# Binding the edge of a RES domain-containing protein

The surface in play is a patch of strands, a short loop and a nearby helix end on a RES domain-containing protein from Alphaproteobacteria. A 63-residue minibinder covers it. Structures and binding effects alike are computed estimates, untested by experiment.

Target: MSTINWYGQSGRHFLCELYELAWTEFNPVSAVYILSRVSTLLPNGGSQHTALYVGETESLVDRLNSGTVNHDGLKRALKAGATHVGIYRIDDPVQRVAIETDLRHSLDPICNRQSVPTLLGDLLTKA

Starting binder: MKTTYTVLSAKKEDGIVSLNARNIKTGQVLFFEFPESYLKEVGLDLDDDVFDVDENNTVVLPN

Folding the sequences together gives this model.
């Protein structure tokens, strides 16, 4: 099975299972997930993953299969070219949020948004 | 035109090299994976601290 390693702000490594979004129906498991875009490196044989969104959920299937119409971060990531998702399974909600934060800070994904500043920013950027 | 990355971690397994690297301009961490033969072709060593990716998505060493 394919894997991807993501490096956190803390210096921790998180070895994730890697899946193509188009081919995957997820189980109802708790995880941190990282949506990424892949670029081919020249000459042939290399790849570069750019993280576009980092999230966490109690249920992958609910977040990435059933709830996709209402998932604005996923929509933005798809528009930005996301094709893959890295999955780091973790049941404990406190650790799951901490790991999500650790990864969000290092990966600085363009498709994450601040809830309060984003709401205000939407109003201010309407012009 | 070129993006410079600082290597944070590197691993070689079964002829495949994977590494995490930080874009020095933005601070964003990315993941790279390539065959070991690619290292020879571009001159990247696992001990190197930095590398560039040019506008053609080719890994090069900065001079």
């Amino acid at each position: 099975m394919s894997t991807i390693n993501w490096y956190g702000q803390s210096g921790r490594h998180f070895l994730c299972e890697l899946y193509e979004l188009a081919w995957t129906e997820f189980n109802p498991v708790s995880a941190v997930y990282i949506l990424s875009r892949v670029s081919t490196l020249l000459p042939n044989g290399g790849s570069q993953h750019t993280a576009l969104y980092v999230g966490e959920t109690e249920s992958l299937v609910d977040r990435l299969n059933s709830g996709t119409v209402n998932h604005d971060g996923l929509k933005r990531a798809l528009k930005a070219g996301a094709t893959h998702v890295g999955i780091y399974r973790i049941d404990d909600p406190v650790q799951r949020v901490a790991i999500e934060t650790d990864l969000r800070h290092s990966l600085d994904p363009i498709c994450n948004r601040q809830s309060v500043p984003t709401l205000l920013g939407d109003l201010l950027t309407k012009a | 035109m070129k993006t410079t990355y600082t290597v944070l971690s590197a691993k070689k397994e079964d002829g495949i090299v994977s590494l995490n690297a930080r874009n020095i301009k933005t601070g964003q961490v990315l993941f790279f994976e390539f065959p070991e033969s690619y290292l020879k072709e571009v001159g990247l060593d696992l001990d190197d601290d930095v590398f560039d990716v040019d506008e053609n998505n080719t890994v090069v060493l900065p001079n």

The binder's third strand pairs backbone to backbone with the target, V29 with S106, F31 with H49 and E33 with S47. Each design alters the best design so far, and its changes carry forward only if it improves on it. The changed residues are always the binder's, and their contacts the target's.

## The central strand and its flanks

L30 rests against Q48 and T50, while F31 lies among I4, N5, W6 and H49. Could L30->F with F31->Y weaken the interaction? Unlikely; the pair is predicted to strengthen it, and is kept. The partners stay the same. A broader side chain at 30 may cover them better, but neither change can be credited alone.

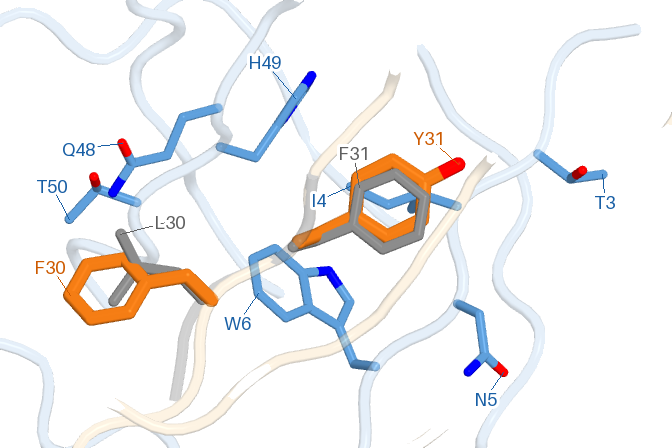
L30->F and F31->Y beside target I4 to W6 and Q48 to T50, with old side chains gray, new ones orange and target residues blue. Here and below, any dashes link polar atoms that lie close in one sampled model; only those that persist from model to model count as bonds in the text.

Suppose both rings grow at those same contacts, with F30->Y and Y31->W. Is this design expected to bind less well than the best so far? Yes, far less well. No reliable bound arrangement emerges; perhaps tryptophan is too bulky for the space beside W6.

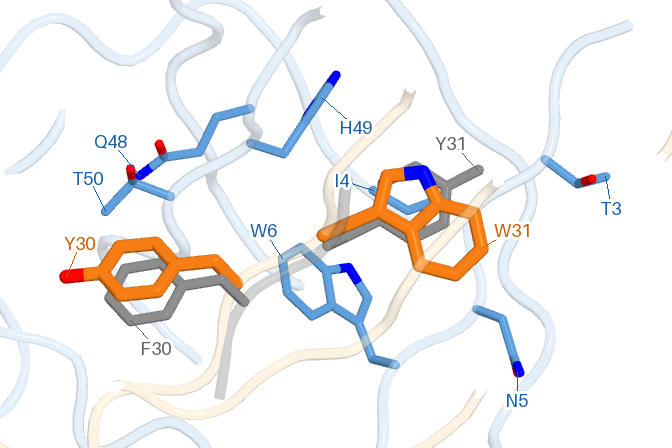
F30->Y and Y31->W near target I4 to W6 and Q48 to T50.

F32 touches L41 and Q48, and Y38 hydrogen-bonds to the L42 backbone beside P43 and N44. Do F32->S and Y38->M make a stronger predicted binder? No, a much weaker one, with no dependable placement. Removing two rings probably strips away nonpolar cover around the target's loop.

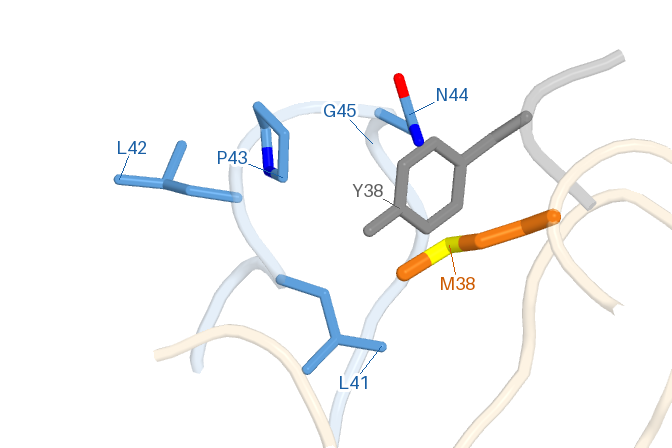
Y38->M beside target L41 to G45.

R22 only grazes Q9, while F30 covers Q48 and T50. Does R22->Q with F30->E help or hurt? It hurts the prediction badly. E30 hydrogen-bonds to Q48 and still meets T50, but Q22 has no lasting partner, and Q28 loses its bonds to the L107 and D108 backbone. One polar bond may be poor payment for burying a charge.

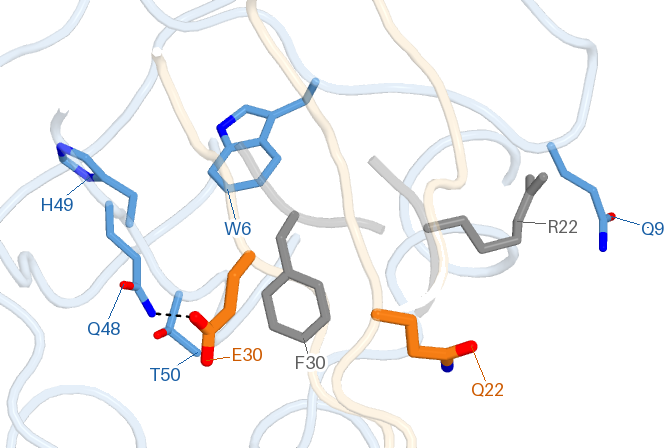
R22->Q and F30->E near target Q9, Q48 and T50.

N20 hydrogen-bonds to both backbone and side chain of N5 and touches Y7; R22 skims Q9, and E33 pairs with S47. Could N20->Q, R22->L and E33->S loosen the complex? Yes, they are predicted to weaken it greatly, and the binder's position becomes uncertain. Glutamine's extra carbon might misplace the amide, though any of the three could be responsible.

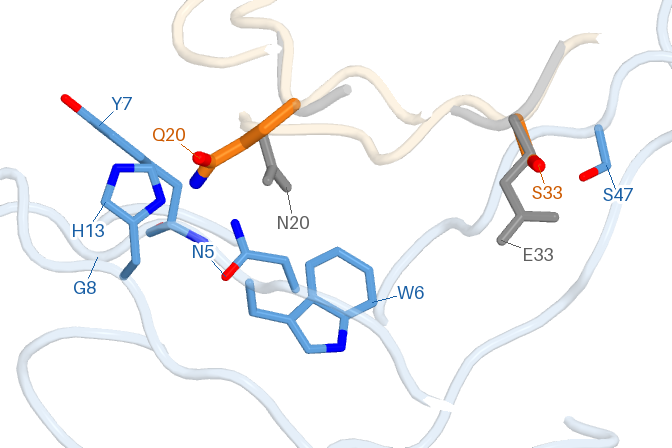
N20->Q and E33->S, laid onto the earlier design's pose, near target N5, Y7 and S47.

F30 sits against Q48 and T50; N57 touches L41 and shares a backbone bond with L42. With F30->P and N57->D, is modelled binding poorer? Yes, by a wide margin. D57 keeps its contacts, but P30 reaches only Q48, and V29 lets go of S106 and L107. Proline lacks a backbone NH and probably distorts the strand.

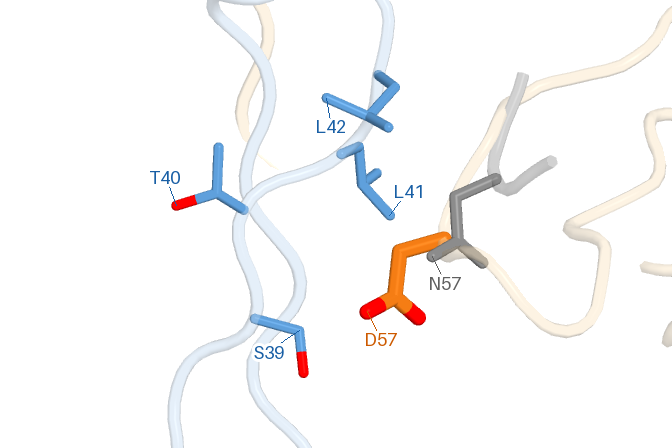
N57->D beside target S39 to L42.

Q28 bonds to the backbone of L107 and D108, while F30 and N57 hold the contacts just described. Do Q28->W, F30->Y and N57->I give a stronger binder? No, a weaker one is predicted. W28 hydrogen-bonds to D108 and Y30 keeps both partners, but I57 disengages and F34 leaves L41, which may explain the cost. Since Y30 can dock, W31 looks the likelier cause of the earlier lost placement.

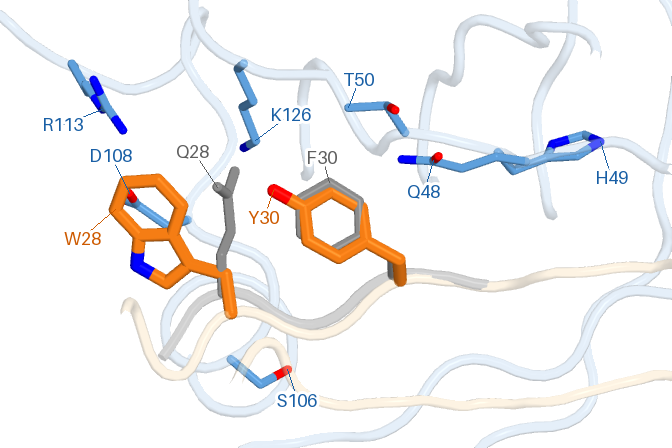
Q28->W and F30->Y near target Q48, T50 and D108.

## Around the target's L41 and L42

L8 leans on Y7, F32 spans L41 and Q48, and V53 brushes L41. Do L8->F, F32->M and V53->L help or hurt? They hurt predicted binding severely. F8 stays on Y7, but neither M32 nor L53 holds L41, and Q28 slips from L107 and D108. Uncovering that leucine is a plausible cause.

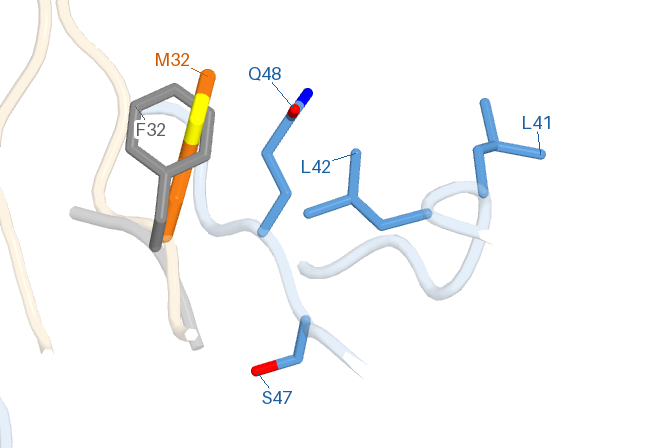
F32->M near target L41 and Q48.

The binder's V50 has no regular partner, and T58 only skims L42 and P43. Could V50->A with T58->K weaken the interaction? Unlikely; the model has it strengthening, so both stay. A50 remains out of contact, while K58 lies against L41 and forms a backbone bond with L42, although N57 leaves L41 and Q28 leaves D108. Lysine's long carbon stem may suit the leucine.

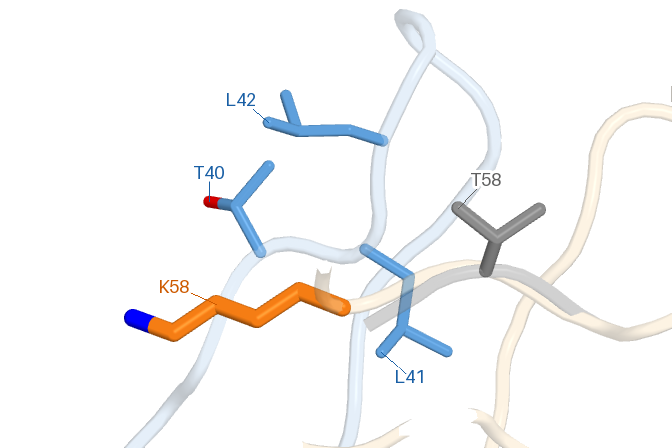
T58->K beside target T40 to L42, with the old binder laid onto the new pose.

E33 pairs with S47, and Y38 bonds to the L42 backbone while touching P43 and G45. Should we expect E33->N with Y38->W to bind less well? Yes, less well. N33 adds a hydrogen bond to S47, and W38 meets L42, P43 and N44 without tyrosine's hydrogen bond. Losing that bond may count, but the cause is not isolated.

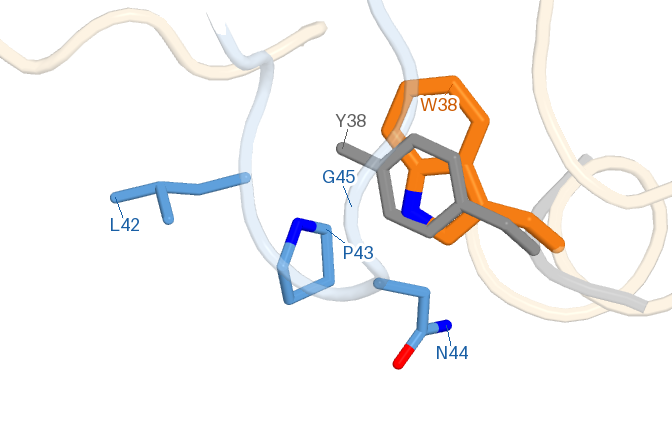
Y38->W beside target L42 to G45.

## The helix end and the leucine patch

Q28 bonds to the L107 backbone, L46 makes no consistent contact, and V53 just reaches L41. Do Q28->V, L46->E and V53->I make a stronger binder? Yes, in the prediction, and all three carry forward. V28 settles against D108, I53 against L41, and E46 remains unengaged. Valine and isoleucine both suit strands, and isoleucine's extra carbon may close a gap.

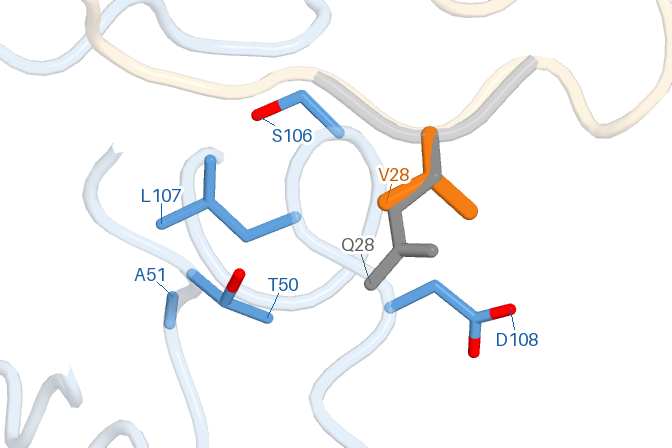
Q28->V near target S106 to D108.

V28 now touches D108, and K58 holds L41 and L42. Does restoring the originals, with V28->Q and K58->T, help or hurt? It hurts the computed binding greatly. Q28 regains its bond to L107, but T58 disengages and I53 loses L41. Covering L41 seems to matter more than that bond.

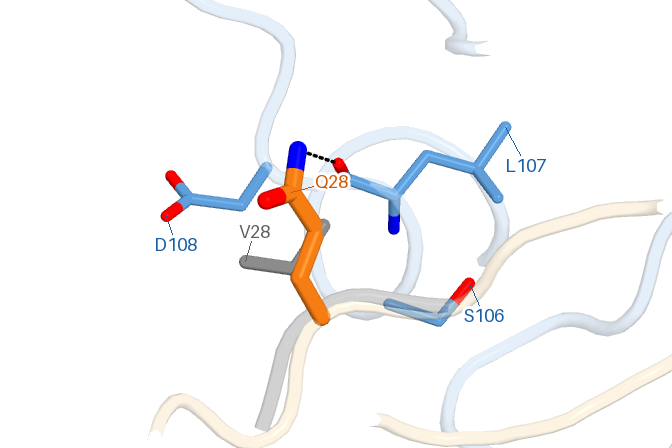
V28->Q near target S106 to D108.

Y31 lies among I4, N5, W6 and H49, and K58 grips L41 and L42. Could Y31->F with K58->I weaken binding? Yes, it is expected to. F31 keeps the same partners, while I58 touches only L42 and N57 takes over the backbone bond and L41 contact. Either tyrosine's hydroxyl or lysine's reach may be missed.

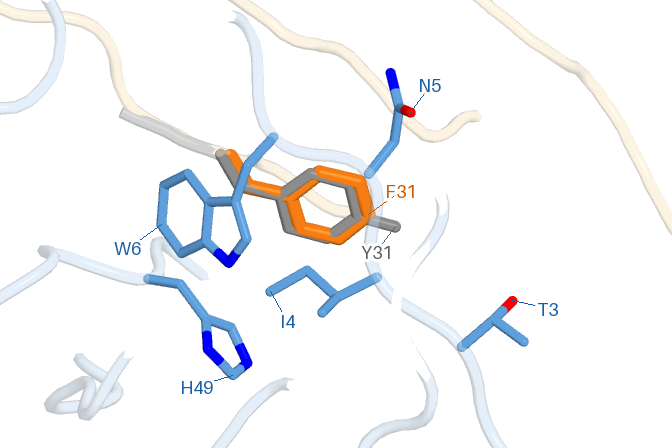
Y31->F among target T3 to W6 and H49.

## Along the paired strand

E33 pairs with S47, and V59 lightly meets L42. Does a design with E33->N and V59->I bind less well in the model? Yes, it does. The contacts are essentially unchanged and offer no explanation, though both designs containing N33 fall behind.

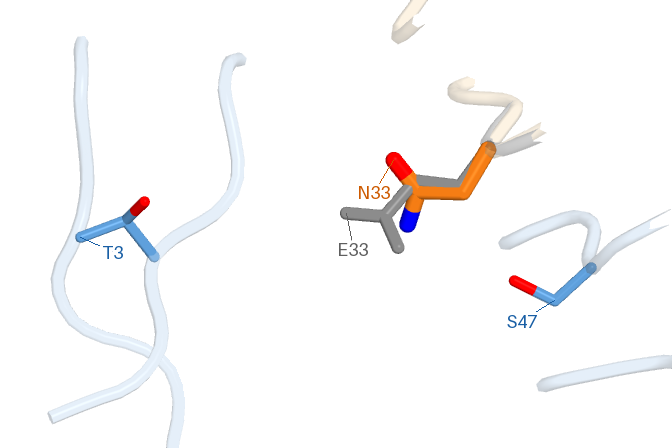
E33->N near target T3 and S47.

V28 rests on D108, and F32 on L41 and Q48. Do V28->Q and F32->S yield a stronger predicted binder? No, a far weaker one. The binder shifts: Q28 only grazes T50 and I110, S32 hydrogen-bonds to Q48, and V29 separates from S106. Serine is probably too small to replace the ring's cover of L41.

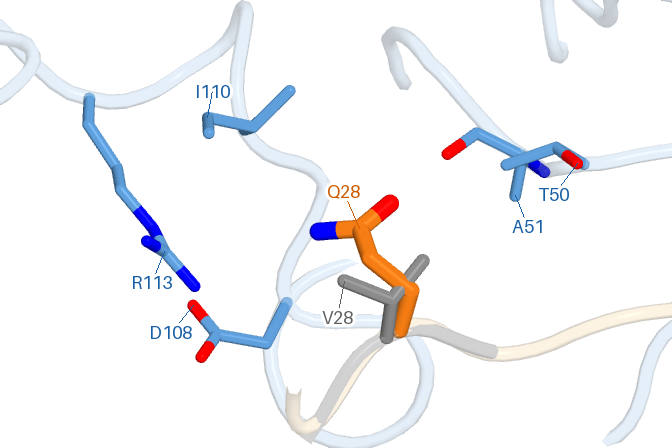
V28->Q near target T50, D108 and I110, with the old binder laid onto the new pose.

V28 meets D108 while F30 covers Q48 and T50. Does moving the ring, with V28->F and F30->L, help or hurt? It hurts the prediction heavily, leaving no trustworthy docking. The starting design docks with L30, so crowding by F28 is a reasonable suspicion.

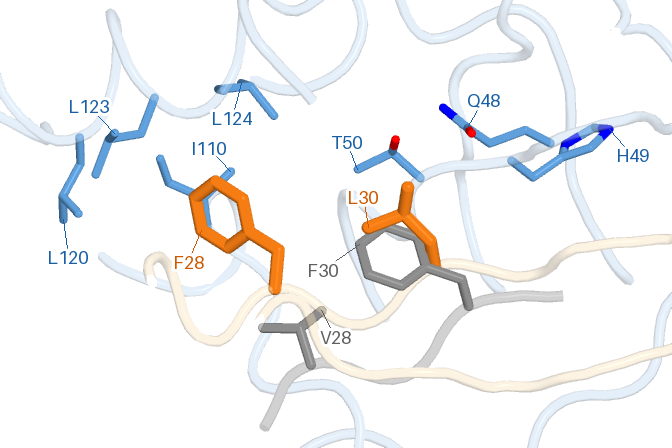
V28->F and F30->L near target Q48 to T50 and I110.

L8 touches Y7, F30 touches Q48 and T50, and P35 touches G45. Could L8->T, F30->V and P35->E weaken the interaction? Yes, a large loss is predicted. T8 and E35 disengage, V30 reaches only T50, and the binder slides, breaking the V29 bond to S106. Reduced nonpolar contact at three places may leave it poorly anchored.

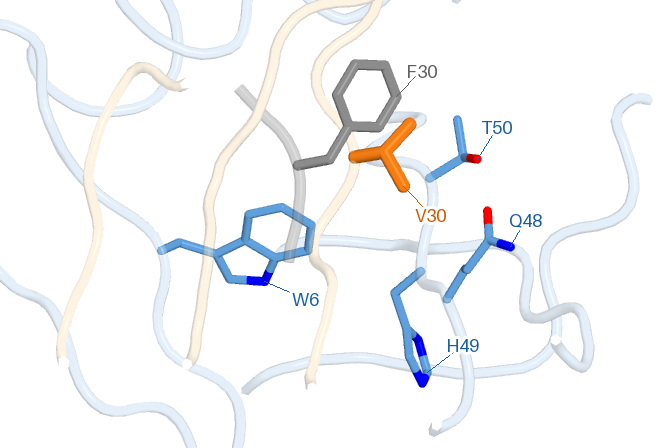
F30->V near target W6 and Q48 to T50.

V29 pairs with S106 and nestles against L107, and E33 pairs with S47. With V29->F and E33->M, is predicted binding poorer? Yes, much poorer. The binder moves, F29 finds no stable partner, M33 meets L78 instead, and K58 loses its bond to L42. A ring may not fit against the helix end.

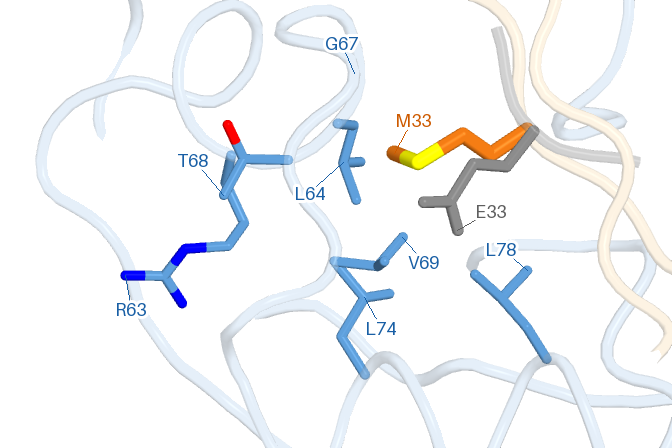
E33->M near target L74 and L78, with the old binder laid onto the new pose.

## What the surface asks for

The best design overall carries Q28->V, L30->F, F31->Y, L46->E, V50->A, V53->I and T58->K. Its predicted binding is far better than that of the start, and its interface is modelled with confidence.

Final binder: MKTTYTVLSAKKEDGIVSLNARNIKTGVVFYFEFPESYLKEVGLDEDDDAFDIDENNKVVLPN

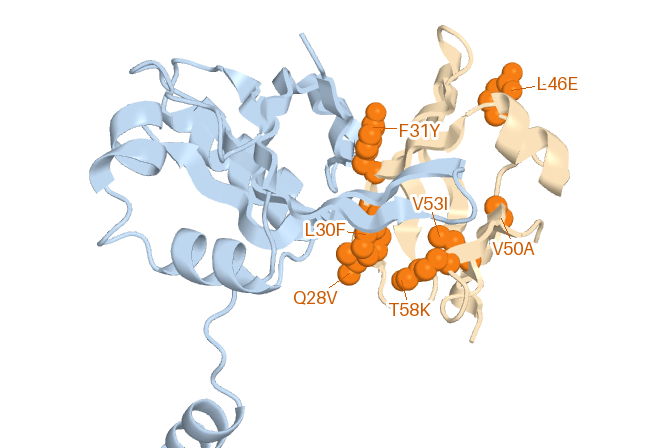
The final complex, with the target pale blue, the binder pale orange and side chains that differ from the start as orange spheres.

The predictions favor an intact central strand, with binder positions 29, 31 and 33 paired to target S106, H49 and S47. They favor compact valines at 28 and 29 by the helix end, then aromatics: F30 over the target's Q48 and T50, Y31 beside its W6, and F32 between its L41 and Q48. Glutamate remains preferred at 33, for unclear reasons.

On one flank, the binder's F34, I53 and K58 add nonpolar cover to target L41, while Y38 meets L42. On the other, the binder's short N20 amide bonds to target N5, and L8 covers Y7. Because changes always come in groups, these preferences are inferences.

The predictions argue against proline or charge at 30, large rings at 28 and 29, tryptophan at 31, and anything that uncovers target L41. Above all, they discourage trading a well-seated ring for a smaller polar side chain, even one that gains a hydrogen bond.